The target is a head-tail adaptor protein from Hyphomicrobiales, possibly a single domain of it: MAKRSGAGSLNSVVVFRKRVDVEDEYGNPVGGGWQDQFETAARLAPRFGGSEGVTAARLEAKQPYNLTVRSELRTRGVETTWQVYDKRGGTNPAGEPRRTFNIKTITNPDERNAYLEMLVVEGEAS

The starting design is an antibody Fv: VH: QVQLVESGGGLVQPGGSLRLSCAASGFTLSNYHMSWVRQAPGKGLEWVSAINGKTGDTYYADSVKGRFTISRDNSKNTLYLQMNSLRAEDTAVYYCARLPWNSIYNPDIGVWGQGTLVTVSS VL: QSALTQPASVSGSPGQSITISCTGTSSNIGLYDYVSWYQQHPGKAPKLMIYGVSKRPSGVSNRFSGSKSGNTASLTISGLQAGDEADYYCSSYDDSLSVEVFGTGTKVEIK

Co-folded model of the target and the binder:
């Protein structure tokens, strides 16, 4: 049984999503959309000071957050090109998540590899 | 195509041992959580054990802790269940499964083998 | 171990609709949209009918639909046919246990 440690409780549910490329008949990319991949328990908390990524986000007037999830096969496959949203953070009238977070860094702070910590920045990505 | 094939079931006396095997094809076993699920005759599905394919972490139902050991051999793409100190209540069809707990968005989950029967009887 | 609770049996007439309930807790059904339904005929392995609460794999009839509210998920079979007579199991992912959990099973009978 997995347990929570060090990072506080994982009291939110987030969804990771990745961009899915759409190609024309010649194999050229012509766009795409976000595709939800999986949901997992998470902790999403505002983050202040510290790393180069946090400093860069503040210079761009974007609010950085620390996202903590369990390290497991699904979450270890996440890349910095992916996006995350809080499942309970609401949707706009078109059904899209109101608040999305772009992933800047992914680190494993636990010697036992139990959790991943991600620096995420609220805002649009394209 | 994705397949799981169990083997190693049979008749065994109480207190005996058996090793079940599950050969996987069409996917790399170490990329998934893999499970053993059993079903006693006329009864429902009971989760028995799981292994994290990447980390090797193992999980066991209380009813089998200390008696059963899940393992895998990545070079053979094969999952194992070593069953020791068998009891009559362990009589069941044992399924190897790639269960859908990994994703709610991918219909390629939920792969089960055909099952192998273990009968524990004097 | 915790199990998701299902009625032991549900019956219906050909052509009618039936609904099978699956009740869990706030650590599984109530937390995640990870809900699956399996159909099992005698002597066969379980077959995935619904995943992600309400999604159908390719090849599964649209007569099968799923939903949930709070801690309870539901499978509805419309246009009941003889081939639907089988055992049905729900499953979810339990956050506390960090594994899949199964329902107690429901036998569907055509009468």
């Amino acid at each position: 049984m997995a347990k929570r440690s060090g990072a506080g409780s994982l009291n939110s549910v987030v969804v990771f999503r990745k961009r899915v490329d759409v190609e024309d008949e010649y194999g050229n990319p012509v766009g795409g959309g976000w595709q939800d991949q999986f949901e997992t328990a998470a902790r999403l908390a505002p983050r202040f000071g510290g790393s180069e990524g946090v400093t860069a986000a503040r210079l761009e007037a974007k609010q950085p957050y620390n996202l903590t999830v369990r390290s497991e096969l699904r979450t270890r496959g996440v890349e910095t090109t992916w996006q995350v949203y809080d499942k309970r953070g609401g949707t706009n009238p078109a059904g899209e998540p109101r608040r999305t977070f772009n992933i800047k860094t992914i680190t494993n702070p636990d010697e036992r590899n139990a959790y991943l910590e991600m620096l995420v920045v609220e805002g649009e990505a394209s | 195509q994705v397949q799981l094939v169990e083997s190693g079931g049979g008749l065994v006396q109480p207190g005996g041992s058996l090793r079940l095997s599950c050969a996987a094809s069409g996917f790399t076993l170490s990329n998934y959580h893999m499970s053993w699920v059993r079903q006693a005759p006329g009864k429902g599905l009971e989760w028995v054990s799981a292994i994290n394919g990447k980390t090797g972490d193992t999980y066991y139902a209380d009813s089998v802790k200390g008696r059963f050991t899940i393992s895998r051999d990545n070079s053979k793409n094969t999952l194992y269940l070593q069953m020791n100190s068998l009891r009559a209540e362990d009589t069941a069809v044992y399924y190897c499964a790639r269960l859908p707990w990994n994703s709610i968005y991918n219909p390629d989950i939920g792969v089960w083998g055909q099952g192998t029967l273990v009968t524990v009887s004097s | 171990q915790s199990a998701l609770t299902q009625p032991a049996s549900v019956s219906g007439s050909p052509g009618q609709s039936i609904t099978i309930s699956c009740t869990g807790t706030s650590s599984n059904i109530g937390l995640y949209d990870y809900v699956s339904w399996y159909q099992q005929h005698p002597g066969k392995a379980p077959k995935l009918m619904i995943y992600g609460v309400s999604k159908r794999p390719s090849g599964v009839s649209n007569r099968f639909s799923g939903s949930k509210s709070g801690n309870t998920a539901s499978l509805t079979i419309s246009g009941l046919q003889a081939g639907d007579e089988a055992d049905y199991y729900c499953s979810s992912y339990d956050d506390s246990l960090s594994v899949e959990v199964f329902g107690t099973g429901t036998k569907v009978e055509i009468k």

The site combines target strands (V13, V15, Q35 to A41, R70) with a helical stretch (R74 to G77) and loop residues (E72, L73, E79, K87). At the start, the third heavy-chain loop meets target D36 and Q37, the first light-chain loop lies against target V13 and E39 to A41, and two light-chain aspartates pair with target K87 and R70.

Residues are numbered sequentially along each chain, rather than by an antibody convention. All structures and outcomes here are computed predictions, plausible but untested by experiment.

## Heavy-chain N52R and S103T, light-chain L97Y

In the starting design, heavy-chain N52 grazes target L73, heavy-chain S103 hydrogen-bonds to the backbone of target Q37, and light-chain L97 makes no lasting contact.

Predicted affinity is lower, so the starting design stays. The mutant cannot be placed reliably on the target, leaving unclear which of the three larger side chains is responsible.

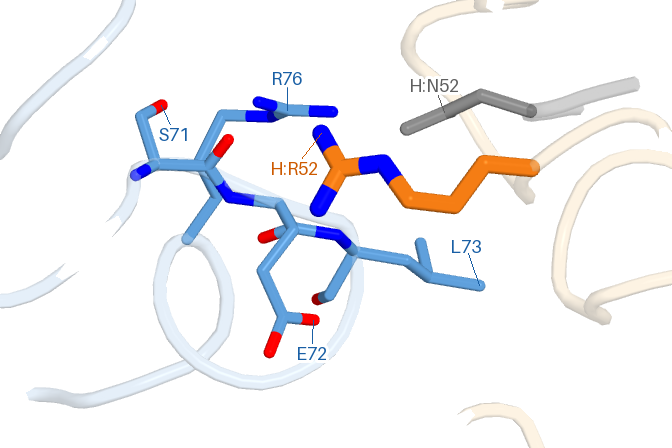
Heavy-chain N52R is overlaid on the earlier pose near target E72, L73 and R76, with the old side chain gray, the new one orange and the target blue. Dashes in these pictures mark polar contacts in a single prediction; some don't hold up in repeat predictions, and the text doesn't count them.

## Heavy-chain H33L and N102D, light-chain Y34D

Heavy-chain H33 only brushes target L73, as heavy-chain N102 does target F38 and R74. Light-chain Y34 hydrogen-bonds through its backbone to target E39.

Computed binding goes up sharply, and all three mutations are carried forward. Heavy-chain L33 now rests against target L73, and heavy-chain I104 gains a backbone-to-backbone hydrogen bond with target Q37. Heavy-chain D102 remains marginal, while light-chain D34 has no steady partner. Pairing two nonpolar leucines plausibly helps, but no mutation can be credited alone.

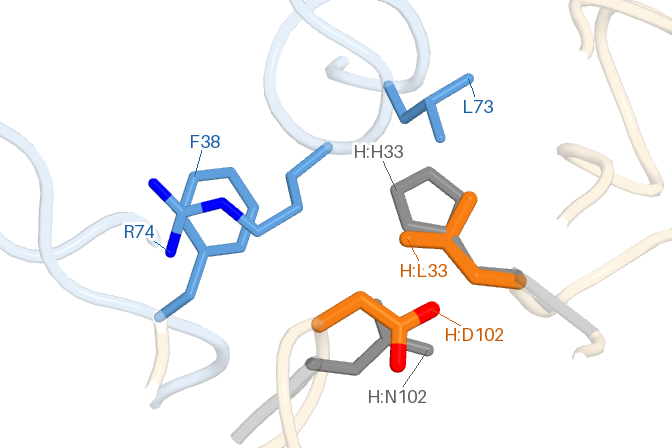
Heavy-chain N102D and H33L are shown with target F38, L73 and R74, with the old binder overlaid on the new pose.

## Light-chain Y93E

In the best design so far, light-chain Y93 hydrogen-bonds to target E72 and lies against target R74.

Glutamate here is predicted to weaken binding greatly and is dropped. No dependable pose emerges, but the mutation probably removes useful ring packing and brings a negative charge close to acidic target E72.

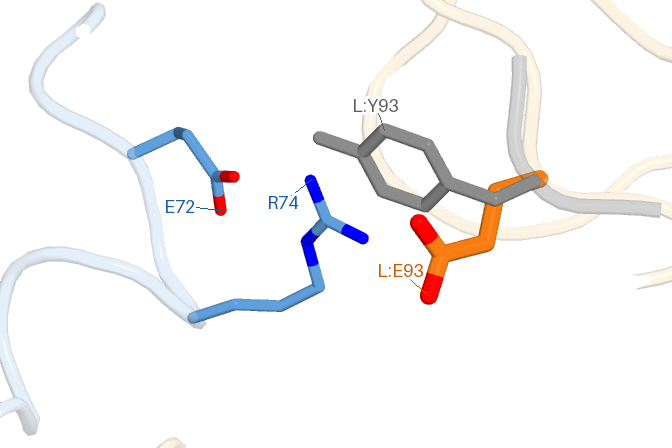
Light-chain Y93E is overlaid on the earlier pose beside target E72 and R74.

## Light-chain D33H

Light-chain D33 forms a salt bridge with target K87. Its backbone hydrogen-bonds to target E39, although this leaves two negative charges close together.

Predicted binding is much weaker with histidine, so the aspartate stays. The new contacts are uncertain. Histidine is mostly neutral, and losing the salt bridge likely costs more than easing the repulsion returns.

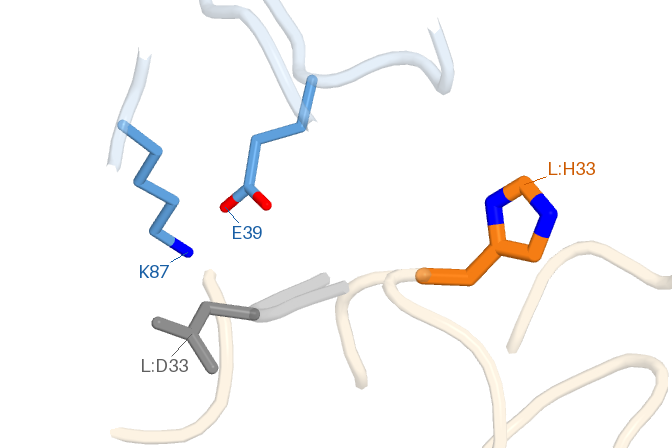
Light-chain D33H is overlaid on the earlier pose beside target E39 and K87.

## Heavy-chain Y59F and Y105S

Heavy-chain Y59 sits against target L73. Heavy-chain Y105 leans on target D36 and hydrogen-bonds to target E39.

Predicted affinity is higher, making this the best design so far. Heavy-chain S105 hydrogen-bonds to the backbone of target D36 through both its hydroxyl and its own backbone. Neighboring heavy-chain I104 settles against target D36 and Q37, whereas heavy-chain F59 only skims target L73. The small serine may let the loop approach the strand more closely, though the two mutations are not tested separately.

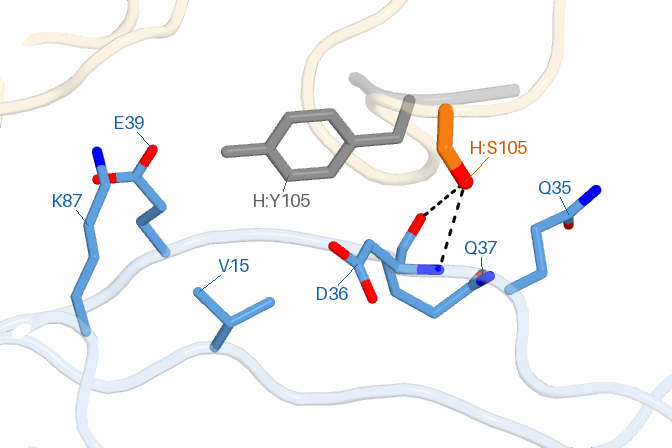
Heavy-chain Y105S is shown with target Q35, D36, Q37 and E39.

## Heavy-chain D57I and D102E, light-chain Y93F

Heavy-chain D57 forms a salt bridge with target R76, and heavy-chain D102 lightly touches target Q37, F38 and R74. Light-chain Y93 engages target E72 and R74.

Computed binding goes down steeply, and the mutant is discarded. It has no trustworthy pose. Removing both the charge that pairs with target R76 and the hydroxyl that bonds to target E72 is a plausible cause.

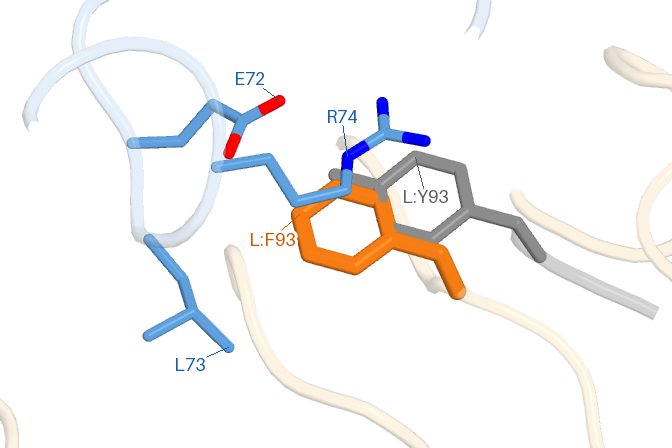
Light-chain Y93F is shown with target E72, L73 and R74.

## Heavy-chain L33G and D102K

Heavy-chain L33 supplies nonpolar contact with target L73, while heavy-chain D102 just reaches target Q37, F38 and R74.

The pair is predicted to weaken binding substantially, and neither mutation is kept. The binding arrangement is unresolved. Glycine gives up the leucine's packing and adds flexibility, which could explain the loss, but the lysine may also contribute.

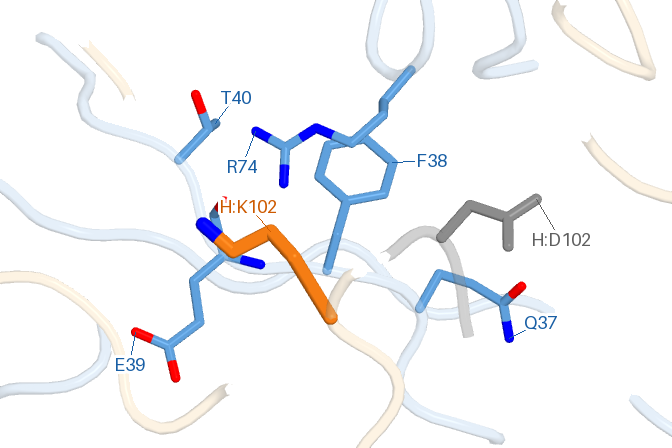
Heavy-chain D102K is overlaid on the earlier pose near target Q37, F38, E39 and R74.

## Light-chain Y32G

Light-chain Y32 spreads its ring over target V13, E39 and T40 and hydrogen-bonds to the backbone of target A41.

With glycine, predicted affinity is far lower, and the tyrosine is retained. No reliable structure results, but this patch of the strands probably needs a substantial side chain to cover it.

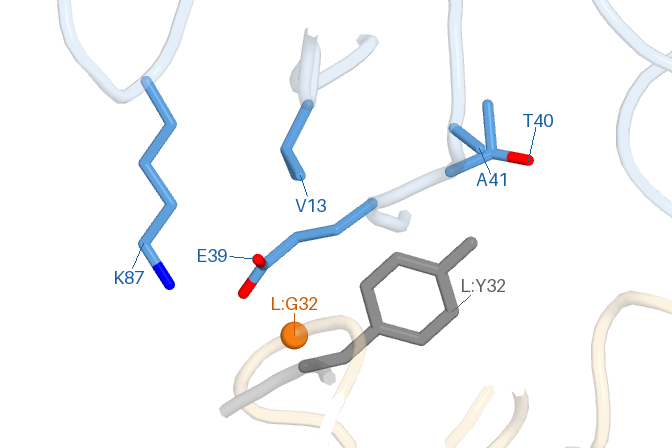
Light-chain Y32G is shown with target V13, E39, T40 and A41.

## Heavy-chain L33R

This mutation replaces heavy-chain L33, the partner of target L73, with a long, charged side chain.

Predicted binding is much weaker, so the leucine stays. Heavy-chain R33 hydrogen-bonds to the backbones of target L73 and R74, and both it and heavy-chain W101 press against target R74. The packing between the leucines disappears, as does that of heavy-chain I104 on target Q37. The added hydrogen bonds likely cannot repay those losses and the cost of placing a positive charge beside another arginine.

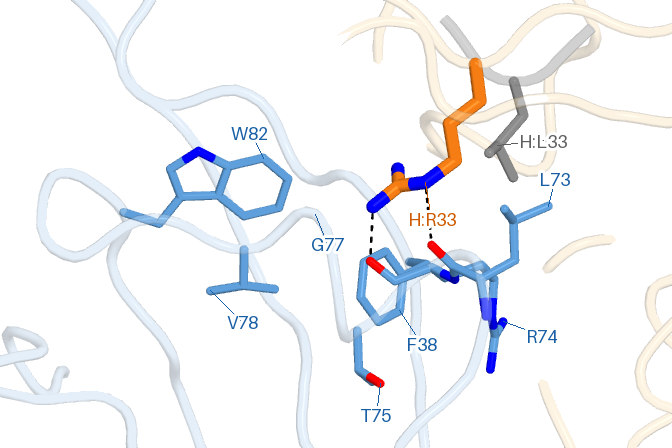
Heavy-chain L33R is shown with target F38, L73, R74 and T75.

## Heavy-chain K54G, light-chain Y32L and D95E

Heavy-chain K54 lies against target E79 and forms a salt bridge with it. Light-chain Y32 covers target V13, E39 and T40 and bonds to target A41, while light-chain D95 pairs with target R70.

Predicted affinity is essentially unchanged, and the mutations are not adopted. Heavy-chain G54 loses contact, and light-chain L32 preserves the packing without the hydrogen bond. The longer light-chain E95 bridges to both target R70 and R74 and hydrogen-bonds to target T40 and A41. The backbone of heavy-chain W101 also bonds to target R74. Gains and losses may simply cancel.

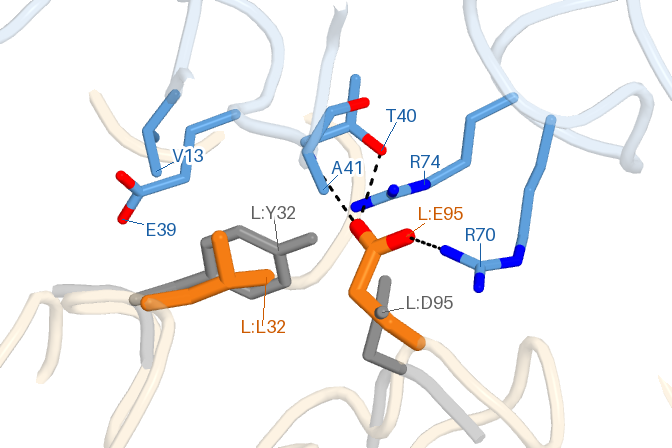
Light-chain Y32L and D95E are shown with target V13, E39, T40, A41, R70 and R74.

## Heavy-chain D102R

Heavy-chain D102 still makes only glancing contact with target Q37, F38 and R74. Arginine reverses its charge and extends its reach.

Computed binding goes up, and this mutant becomes the best design so far. Heavy-chain R102 lies along target F38 and E39, hydrogen-bonds to the latter's backbone and forms a salt bridge with target E72. Heavy-chain P100 and W101 gain hydrogen bonds to target R74 and E72 respectively, and heavy-chain F59 closes onto target L73.

Some contacts with target Q37 and E79 are lost. The net gain likely arises because arginine offers both a long stem for packing and a positive tip for an acidic partner.

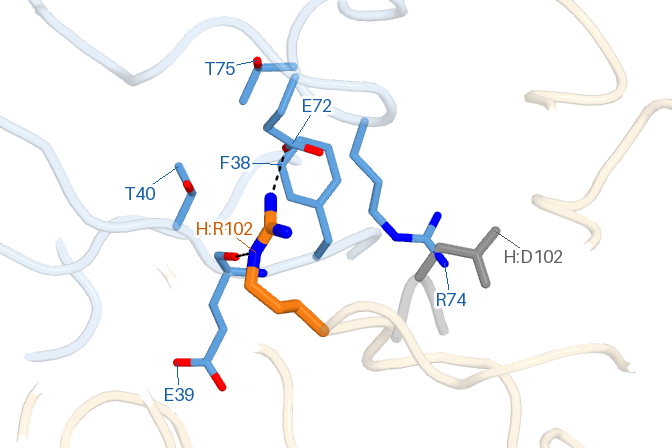
Heavy-chain D102R is shown with target F38, E39, E72 and R74, with the old binder overlaid on the new pose.

## Heavy-chain A50F, T58I and R102S

Heavy-chain A50 and T58 sit at the fringe of target L73, and heavy-chain R102 connects target F38, E39 and E72.

Predicted affinity is much lower, and the mutant is set aside. Heavy-chain F50 meets target L73, heavy-chain I58 has no stable contact, and heavy-chain S102 touches target F38 and bonds to the backbone of target Q37. The salt bridge to target E72 is gone, along with hydrogen bonds from heavy-chain N52, P100 and W101. New light-chain contacts with target E72 and R74 apparently do not compensate. Losing the arginine is a likely cause, though not an isolated one.

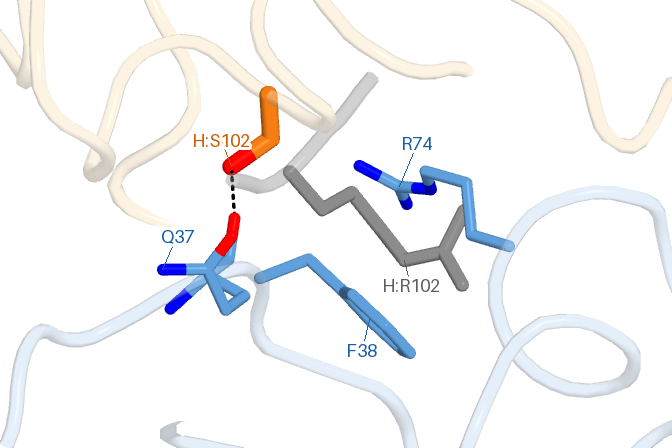
Heavy-chain R102S is shown with target Q37, F38 and R74, with the old binder overlaid on the new pose.

## Heavy-chain I104Q, light-chain D33Y

Heavy-chain I104 nestles among target V15, D36 and F38 and pairs its backbone with target Q37. Light-chain D33 engages target K87 and E39.

Together these mutations are predicted to weaken binding severely, and both are dropped. The pose is uncertain. One makes a nonpolar contact polar and the other removes a salt-bridging charge, so either could be responsible.

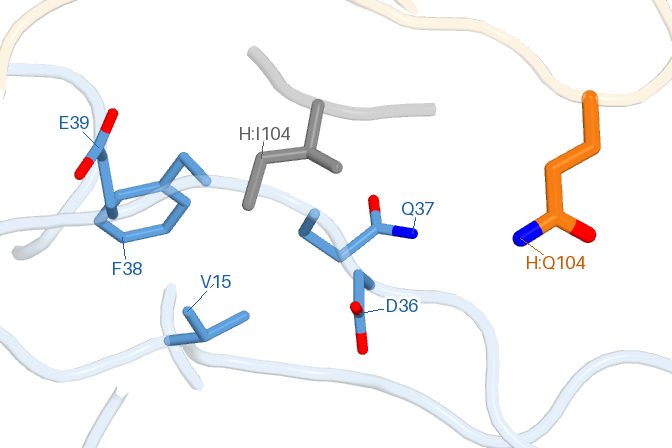
Heavy-chain I104Q is overlaid on the earlier pose near target V15, D36, Q37 and F38.

## Heavy-chain S105D

In the best design so far, heavy-chain S105 touches target Q35 and hydrogen-bonds to the backbone of target D36.

Predicted binding is far weaker, and the serine remains. Heavy-chain D105 puts its negative charge next to target D36. Repulsion probably shifts the loop, since heavy-chain I104 leaves target V15 and heavy-chain P100 and W101 lose hydrogen bonds to target R74 and E72.

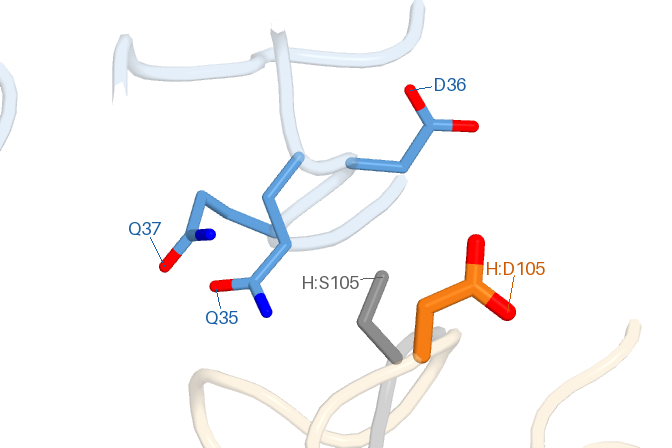
Heavy-chain S105D is shown with target Q35, D36 and Q37.

## The resulting design

The best design overall is the heavy-chain D102R mutant, whose predicted affinity is far higher than at the start. Relative to the starting sequence, it carries heavy-chain H33L, Y59F, N102R and Y105S, plus light-chain Y34D.

Its sequence is: VH: QVQLVESGGGLVQPGGSLRLSCAASGFTLSNYLMSWVRQAPGKGLEWVSAINGKTGDTFYADSVKGRFTISRDNSKNTLYLQMNSLRAEDTAVYYCARLPWRSISNPDIGVWGQGTLVTVSS VL: QSALTQPASVSGSPGQSITISCTGTSSNIGLYDDVSWYQQHPGKAPKLMIYGVSKRPSGVSNRFSGSKSGNTASLTISGLQAGDEADYYCSSYDDSLSVEVFGTGTKVEIK

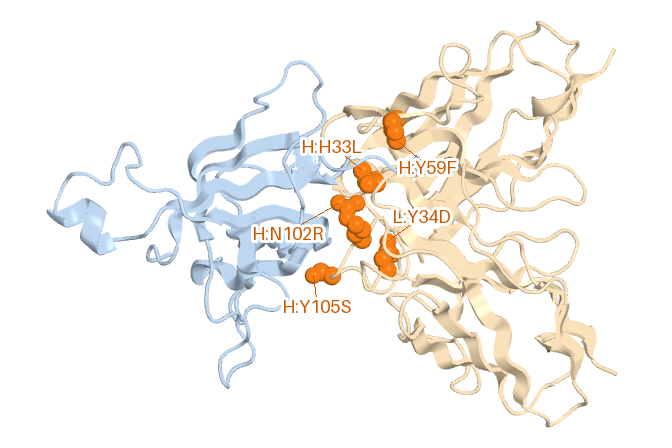
The final complex shows the target in pale blue and the binder in pale orange, with side chains that differ from the start as orange spheres.

## What this target wants

The predictions favor a third heavy-chain loop that runs closely along target Q35 to E39 and hydrogen-bonds to its backbone. That means arginine at heavy-chain 102 to reach target E72, a nonpolar residue at heavy-chain 104 for target V15 and F38, and a small, neutral hydrogen-bonding residue at heavy-chain 105. Heavy-chain L33, F59 and W101 provide hydrophobic packing around target L73.

They also favor bulk at light-chain 32, where leucine may substitute for tyrosine, and tyrosine over glutamate at light-chain 93. Acids at light-chain 33, light-chain 95 and heavy-chain 57 match target K87, R70 and R76 respectively.

The predictions argue against acidic side chains beside target D36 or E72, arginine at heavy-chain 33, glycine in place of hydrophobic packing residues, and giving up salt bridges without compensating contacts.